Side-chain substitutions in a minibinder against a PemK/MazF family toxin

The surface covered by the binder was a patchwork of strand, helix and loop on a type II toxin-antitoxin system PemK/MazF family toxin from Acetobacteraceae. It ran from an exposed loop near the middle of the chain to the C-terminal helix and tail. All structures and binding outcomes described here were computed, and none was measured.

Target sequence: MRRGDIVLIADRGGGDYAGKPRPAVIVQSELFPETNSITLCLLTTHMSGAPLLRVAVEPGERSGLRNTSHIQIEKLTTIRRDRVAATIGRISTEESLALNRSLAVFLGFG

Starting design (73 residues): SDEEEDAEAALNIFKVAAETIIQAAPSEKQFEKFKKRLAKRMRAHGFSEETVTEVMEVMEEGWEKRQAALRAQ

Predicted starting complex, target first:
């Protein structure tokens, strides 16, 4: 798994039919040793509220997504690596540049 | 423990920031500025000097690799 990979996260939720895997983009750096955890941002098909905190990802063969989705920059999340059920694709170079710009702003370096 | 998980999660966020600075800094001057700021934030969060130094060293290596790759284009 590498930064920019689009993955499906197994939902171990405690309740309803929340068993559908959720897509996410790996944002964890490759420069550091791997651990039992991984840091990612969830993808959503909803565009609400804060377009500067959303990075569009095109559907298709590269991404493995069926619909235009958005990386939720403010929802950086660390999960156990074993919750990653599958890798389905990658973001494009252009989408990676947009991701880096949005993360820089959100983290206070842009 | 809960304390270990919280520290690991925080360190992971700082590692994402480190990568973001390497990829997004527009010049060596800005890279050095942001690297110093990140080190300050890590210390304020309670990380040891050993951990801060390790992250700074990885950042320096990553920056140099990126600059070398850009020069080769």
């Amino acid at each position: 798994m590498r930064r920019g990979d689009i993955v499906l996260i197994a939902d171990r939720g405690g309740g309803d039919y929340a068993g559908k895997p959720r897509p996410a983009v790996i944002v964890q750096s490759e420069l550091f040793p791997e651990t039992n955890s991984i840091t990612l941002c969830l993808l959503t098909t909803h565009m609400s509220g804060a377009p500067l905190l959303r990075v569009a990802v095109e559907p298709g063969e590269r991404s493995g997504l069926r619909n235009t989705s958005h990386i939720q920059i403010e929802k950086l999340t660390t999960i156990r690596r074993d919750r990653v059920a599958a890798t389905i694709g990658r973001i494009s170079t252009e989408e990676s540049l947009a991701l880096n710009r949005s993360l820089a702003v959100f983290l206070g370096f842009g | 423990s809960d304390e270990e998980e919280d520290a690991e999660a925080a360190l992971n966020i700082f590692k994402v920031a480190a990568e973001t600075i390497i990829q997004a800094a527009p010049s060596e001057k800005q890279f050095e500025k942001f690297k110093k700021r990140l080190a300050k934030r890590m210390r304020a969060h309670g990380f040891s000097e050993e951990t801060v130094t390790e992250v700074m060293e990885v950042m320096e290596e990553g920056w140099e690799k990126r600059q070398a790759a850009l020069r080769a284009q």

The binder's first helix lay across this surface, its second met the target's tail at Phe109, and its third touched target Leu31 and Phe32. Each variant was made from the working design, the best so far, and compared with it. Substitutions always refer to the binder.

(1) F34L with G62E reduced predicted binding. In helix 2, Leu34 still lay against target Phe109, as Phe34 had. In helix 3, Glu62 rested on target Leu31, which the glycine had only grazed. Binder Glu19 also gained a salt bridge to target Arg3, and binder Gln23 a hydrogen bond to target Asn100. These gains did not explain the result, and the starting design was kept.

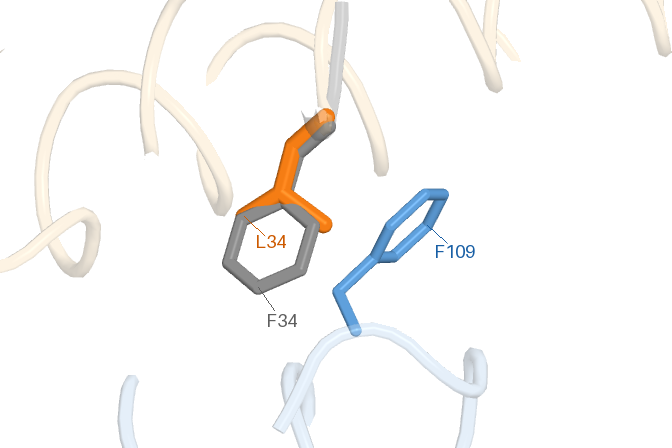
F34L beside target Phe109, with the old side chain in gray, the new one in orange and target residues in blue. Only one of the repeated predictions is pictured each time, with dashes for its possible hydrogen bonds; the text counts only contacts that most of the models share.

(2) Q23N, F34Y and V55I together gave a poorer predicted binder. Previously, binder Gln23 had brushed target Asn100, Phe34 had leaned on target Phe109, and Val55 had covered target Phe32. The variant could not be placed reliably, so its contacts were unknown. The added hydroxyl at 34 or methyl at 55 may have crowded an aromatic contact, but neither was tested alone.

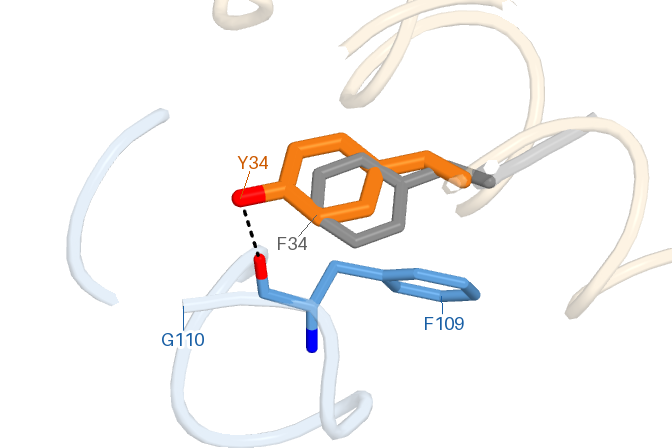
F34Y with target Phe109 and Gly110.

(3) With A18I, I21M and R37V, predicted binding was greatly reduced. Binder Ala18 had sat against target Phe32 and Ile21 against target Phe109, while Arg37 had both touched Phe109 and hydrogen-bonded to the backbone of target Gly108. No dependable complex emerged. A valine side chain cannot donate that bond, and isoleucine may have been too bulky for the alanine's place.

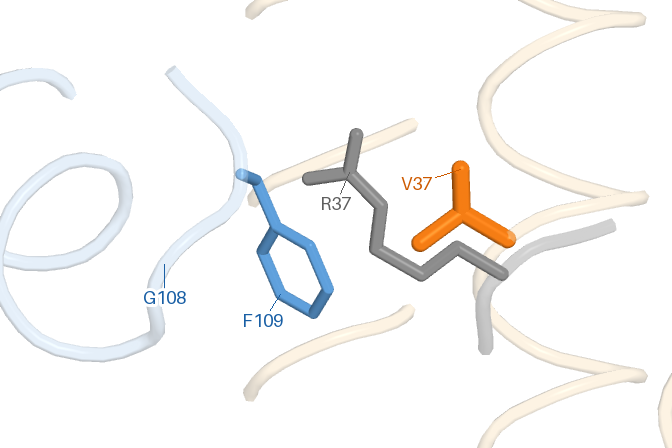
R37V with target Gly108 and Phe109.

(4) V16L and R41Q made a poorer predicted binder. Binder Val16, in helix 1, had nestled against target Val27 and Thr39. Binder Arg41 had lain along target Phe109 and hydrogen-bonded to the backbone of target Leu107. The variant's position was uncertain. Leucine may have fitted the valine's space badly, or glutamine may have fallen short of the tail. The starting design remained in use.

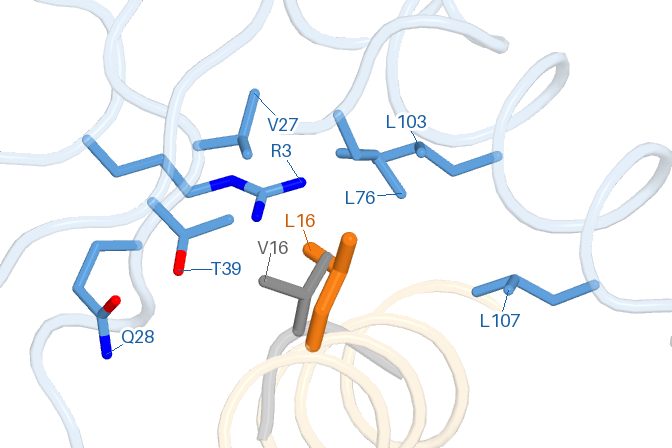
V16L among target residues including Val27, Thr39 and Leu76.

(5) K15Q with R37K improved predicted binding. Binder Gln15 lay on target Phe32 as the lysine had, and Lys37 preserved both the hydrogen bond to the backbone of target Gly108 and the contact with Phe109. Each new side chain could still offer methylene groups to a ring, and lysine remained a hydrogen-bond donor. The contacts themselves showed no reason for the gain. This variant became the working design.

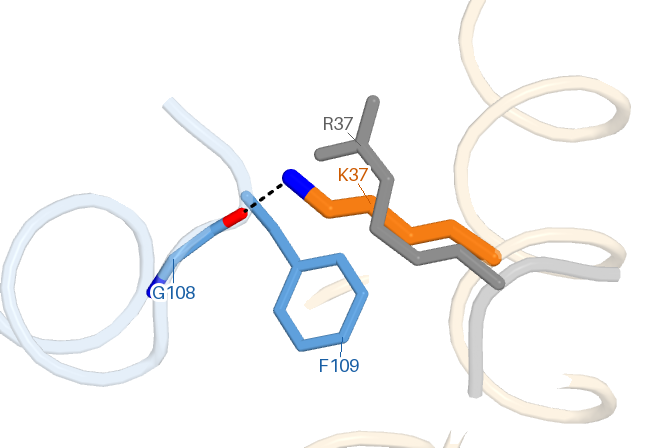
R37K with target Gly108 and Phe109.

(6) After I13T and F34M, predicted binding was essentially unchanged. The smaller, more polar Thr13 in helix 1 nearly lost the contact that isoleucine had made with target Leu76, while flexible Met34 took over the contact with target Phe109. Either both changes were tolerated or their effects cancelled. Neither was carried forward.

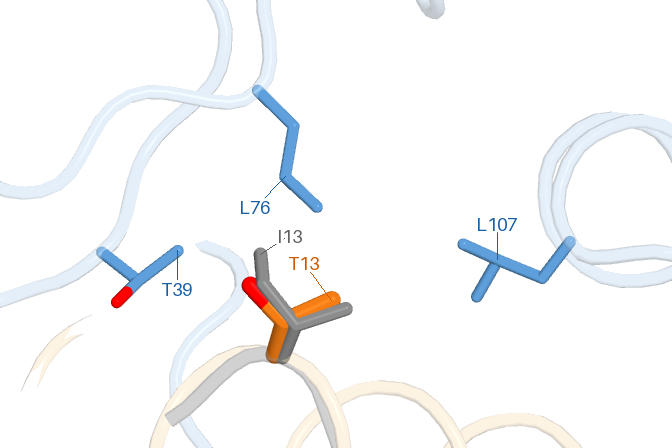
I13T with target Thr39, Leu76 and Leu107.

(7) The combination of T20M, I21Y and V58Y was a far poorer predicted binder. In the working design, Thr20 hydrogen-bonded to target Arg3 and sat against target Asn100, Leu103 and Ala104. Binder Ile21 met target Phe109, and Val58 met target Leu31 and Phe32. All the replacements were larger, and the variant had no reliable placement, which suggested crowding at one or more of these sites.

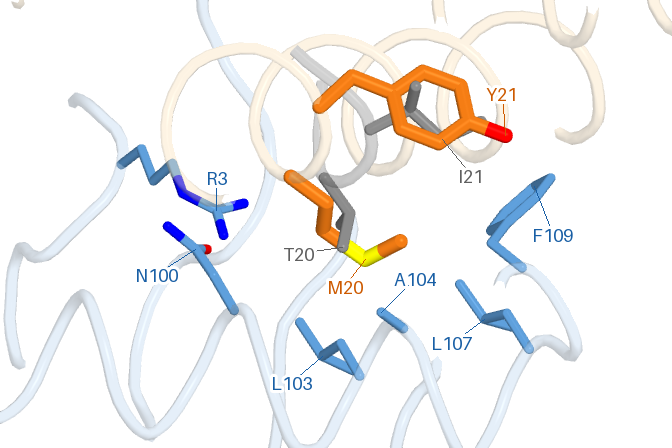
T20M and I21Y among target residues including Leu103, Ala104 and Phe109.

(8) V16G with A24Y sharply reduced predicted binding. Glycine removed the side chain that had contacted target Val27 and Thr39, and it also tends to destabilize helices. Tyrosine put a large ring where binder Ala24 had touched target Asn100. The complex was too uncertain to separate these effects.

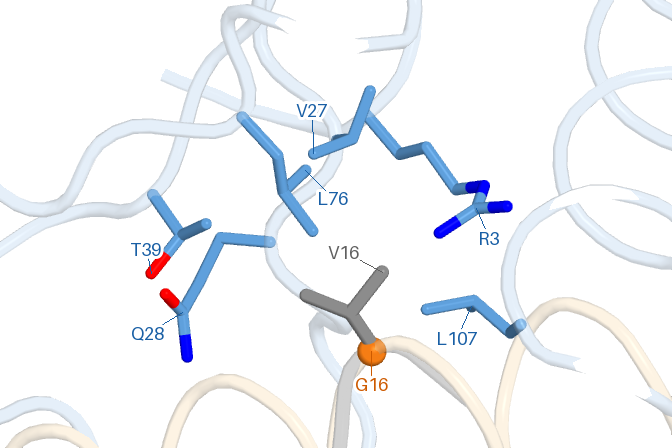
V16G, laid onto the earlier design's pose, among target residues including Val27 and Thr39.

(9) E19K and V58G produced a much poorer predicted binder, without a credible bound arrangement. Binder Glu19 had hydrogen-bonded to target Ser29 and lain against target Arg3, so lysine would have brought a positive charge close to that arginine. Glycine at 58 left no side chain to cover target Leu31 and Phe32. Either could have been responsible, and both were discarded.

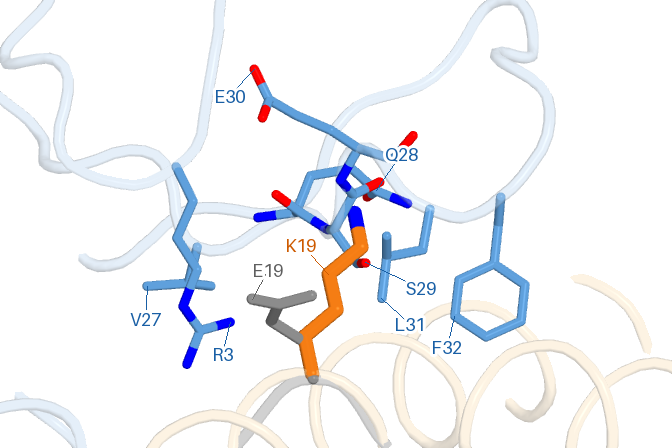
E19K, laid onto the earlier design's pose, among target residues including Arg3 and Ser29.

(10) Q23R with F34N gave a better predicted binder. Binder Asn34 stayed against target Phe109 and added a hydrogen bond to its backbone, which a phenylalanine side chain cannot make. Binder Arg23 kept the glutamine's contact with target Asn100, although it came close to the like charge of target Arg3. Binder Glu19 gained a hydrogen bond to the backbone of target Glu30. The new bonds plausibly helped, but neither substitution could be credited alone. Both entered the working design.

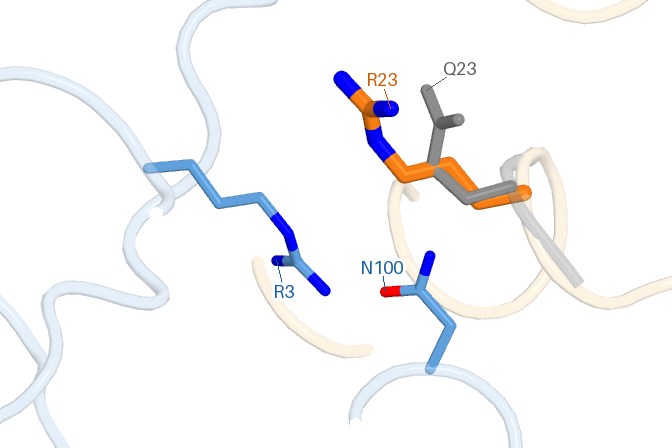
Q23R with target Arg3 and Asn100.

(11) Predicted binding was improved by T20V, V58T and R66H together. Binder Val20 gave up the threonine's hydrogen bond to target Arg3 and its contact with Asn100, but remained on target Leu103 and Ala104. Exchanging a hydroxyl for a methyl may have suited that nonpolar patch. Binder Thr58, similar in shape to valine, still covered target Leu31 and Phe32, and position 66 made no lasting contact before or after. Elsewhere, binder Glu8 gained a hydrogen bond to target Thr35 and Ala17 met target Phe109. Binder Glu19 lost its bond to target Glu30, and Ala24 drew back from target Asn100. The variant was adopted as the working design.

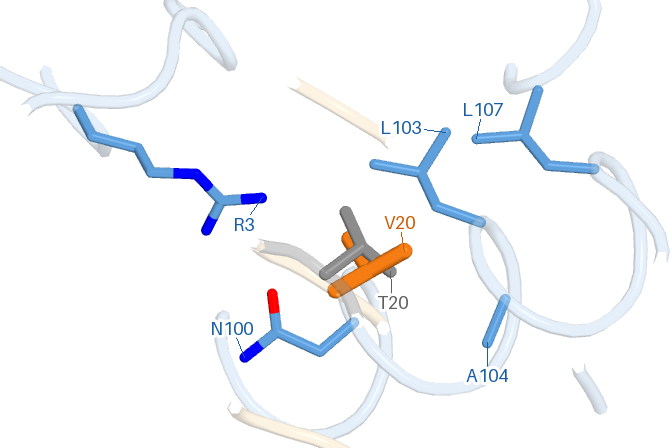
T20V among target residues including Arg3, Leu103 and Ala104.

(12) V16W with R41S greatly reduced predicted binding, and no trustworthy complex was obtained. Tryptophan was probably too large for the valine's place against target Val27 and Thr39. Serine was probably too short to replace the arginine along target Phe109 or to reach the backbone of target Leu107.

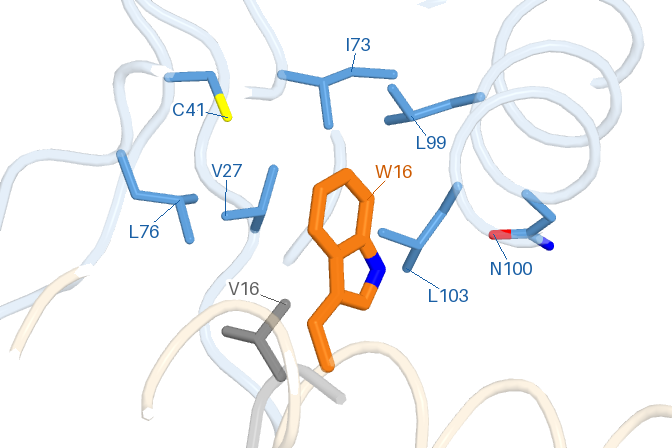
V16W among target residues including Val27, Leu76 and Leu103.

(13) A24L and R41M left predicted binding about unchanged. Binder Leu24 reached target Asn100 and Arg101, whereas alanine had only skimmed Asn100 and Ala104. Binder Met41 kept the contact with target Phe109 but could not hydrogen-bond to target Leu107. Binder Val20 replaced Arg23 against target Asn100, and Asn34 lost its bond to the target backbone. A long side chain on Phe109 may have been enough at position 41, or the new packing may have offset the lost bonds. The working design was retained.

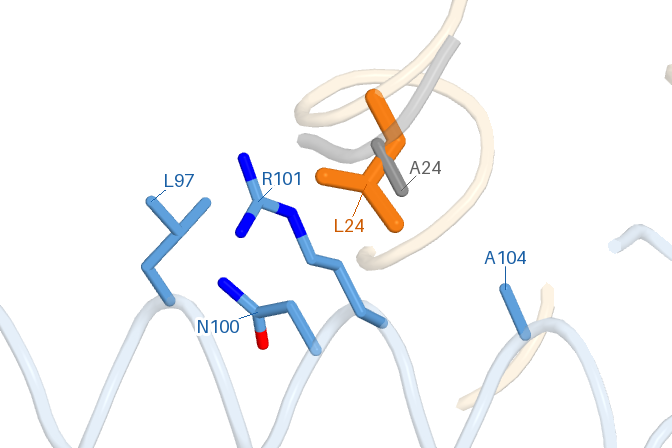
A24L with target Leu97, Asn100, Arg101 and Ala104.

(14) R23E with N34F was a poorer predicted binder. Binder Glu23 removed the like-charge pairing with target Arg3 and hydrogen-bonded to target Asn100. Binder Glu19 gained a salt bridge to Arg3 and a bond to the backbone of target Glu30. The restored Phe34, however, touched target Phe109 without bonding to its backbone. The apparently better charge pairing was not enough, possibly because asparagine suited the tail better.

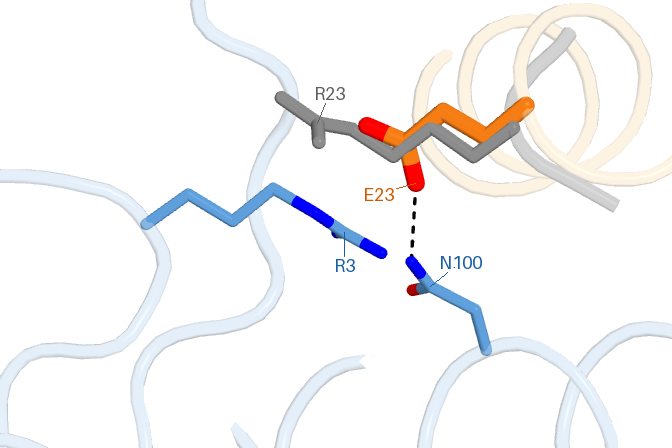
R23E with target Arg3 and Asn100.

(15) N34L with E61K reduced predicted binding. Binder Leu34 kept the contact with target Phe109 but lost the backbone hydrogen bond, and binder Glu8 no longer rested against target Thr35. Position 61, in helix 3, had no persistent target contact in either form. This pointed to position 34 as the likelier cause, although the charge reversal could have acted indirectly.

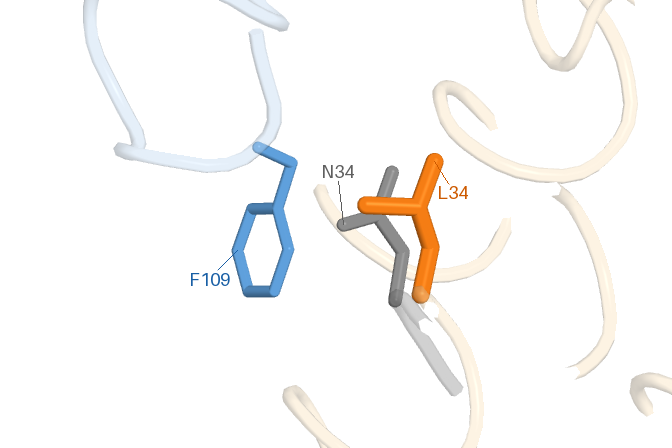
N34L with target Phe109.

(16) Q15F and V16Y yielded a far poorer predicted binder. They put neighboring aromatic rings where binder Gln15 had met target Phe32 and Val16 had met target Val27 and Thr39. The variant could not be positioned with confidence. Every replacement of Val16, larger or smaller, had accompanied a loss, suggesting a closely fitted site, though each had come with another substitution.

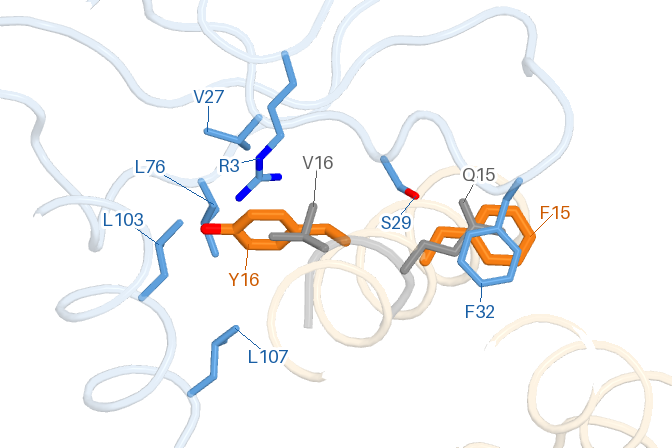
V16Y and Q15F among target residues including Val27, Phe32 and Leu76.

(17) With I13W and R41Q, predicted binding was reduced. Binder Trp13 lay on target Leu107, whereas isoleucine had met Leu76. Binder Gln41 lost the bond to the Leu107 backbone and scarcely reached target Phe109, and Ala17 also lost contact with that ring. Binder Glu8 exchanged its bond to target Thr35 for one to the backbone of Asn36, while Asn12 bonded to Thr35. Poorer coverage of Phe109 may have contributed, as methionine at 41 had preserved that contact with no overall loss.

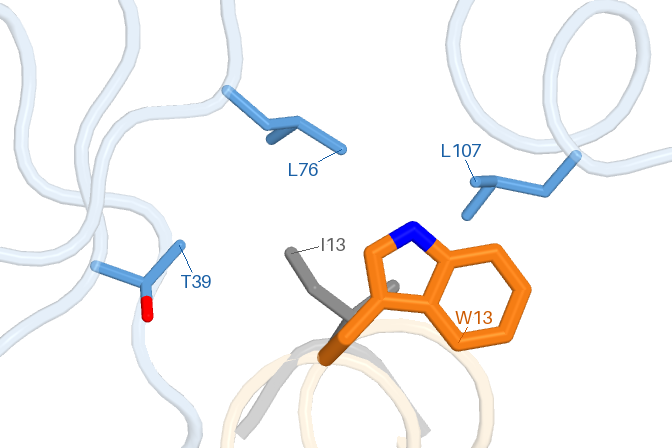
I13W with target Thr39, Leu76 and Leu107.

The best design overall was variant 11, carrying K15Q, T20V, Q23R, F34N, R37K, V58T and R66H. It was a much better predicted binder than the starting design, and its interface was modelled with confidence.

Final design: SDEEEDAEAALNIFQVAAEVIIRAAPSEKQFEKNKKKLAKRMRAHGFSEETVTEVMETMEEGWEKHQAALRAQ

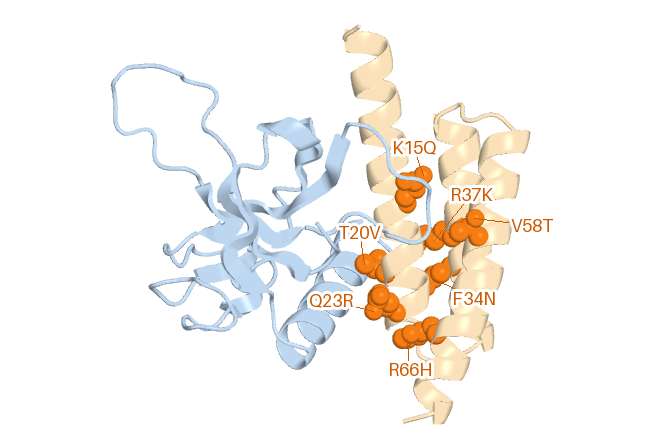
The final complex, with the target in pale blue, the binder in pale orange and side chains that differ from the start as orange spheres.

Although substitutions were never tested singly, the predictions favored compact side chains at the center of helix 1: binder Val16 on target Val27 and Thr39, and Val20 on target Leu103 and Ala104. Polar residues flanked them, with binder Glu8 and Asn12 bonding to the target stretch from Thr35 to Thr39, Glu19 bonding to target Ser29, and Arg23 resting on target Asn100. Target Phe32 was covered by binder Gln15, Ala18, Val55 and Thr58, with a small branched residue preferred at 58.

At the target's tail, the predictions favored surrounding Phe109 with binder Ala17, Ile21 and Leu38 while offering hydrogen bonds to the exposed backbone from Asn34, Lys37 and Arg41. Long, nonpolar methionine was also tolerated at 41 alongside Leu24. The predictions disfavored variants with larger residues at 16, glycine at 16 or 58, added aromatic bulk in the packed center, lysine at 19, leucine at 34, or shorter side chains such as valine at 37 and serine or glutamine at 41.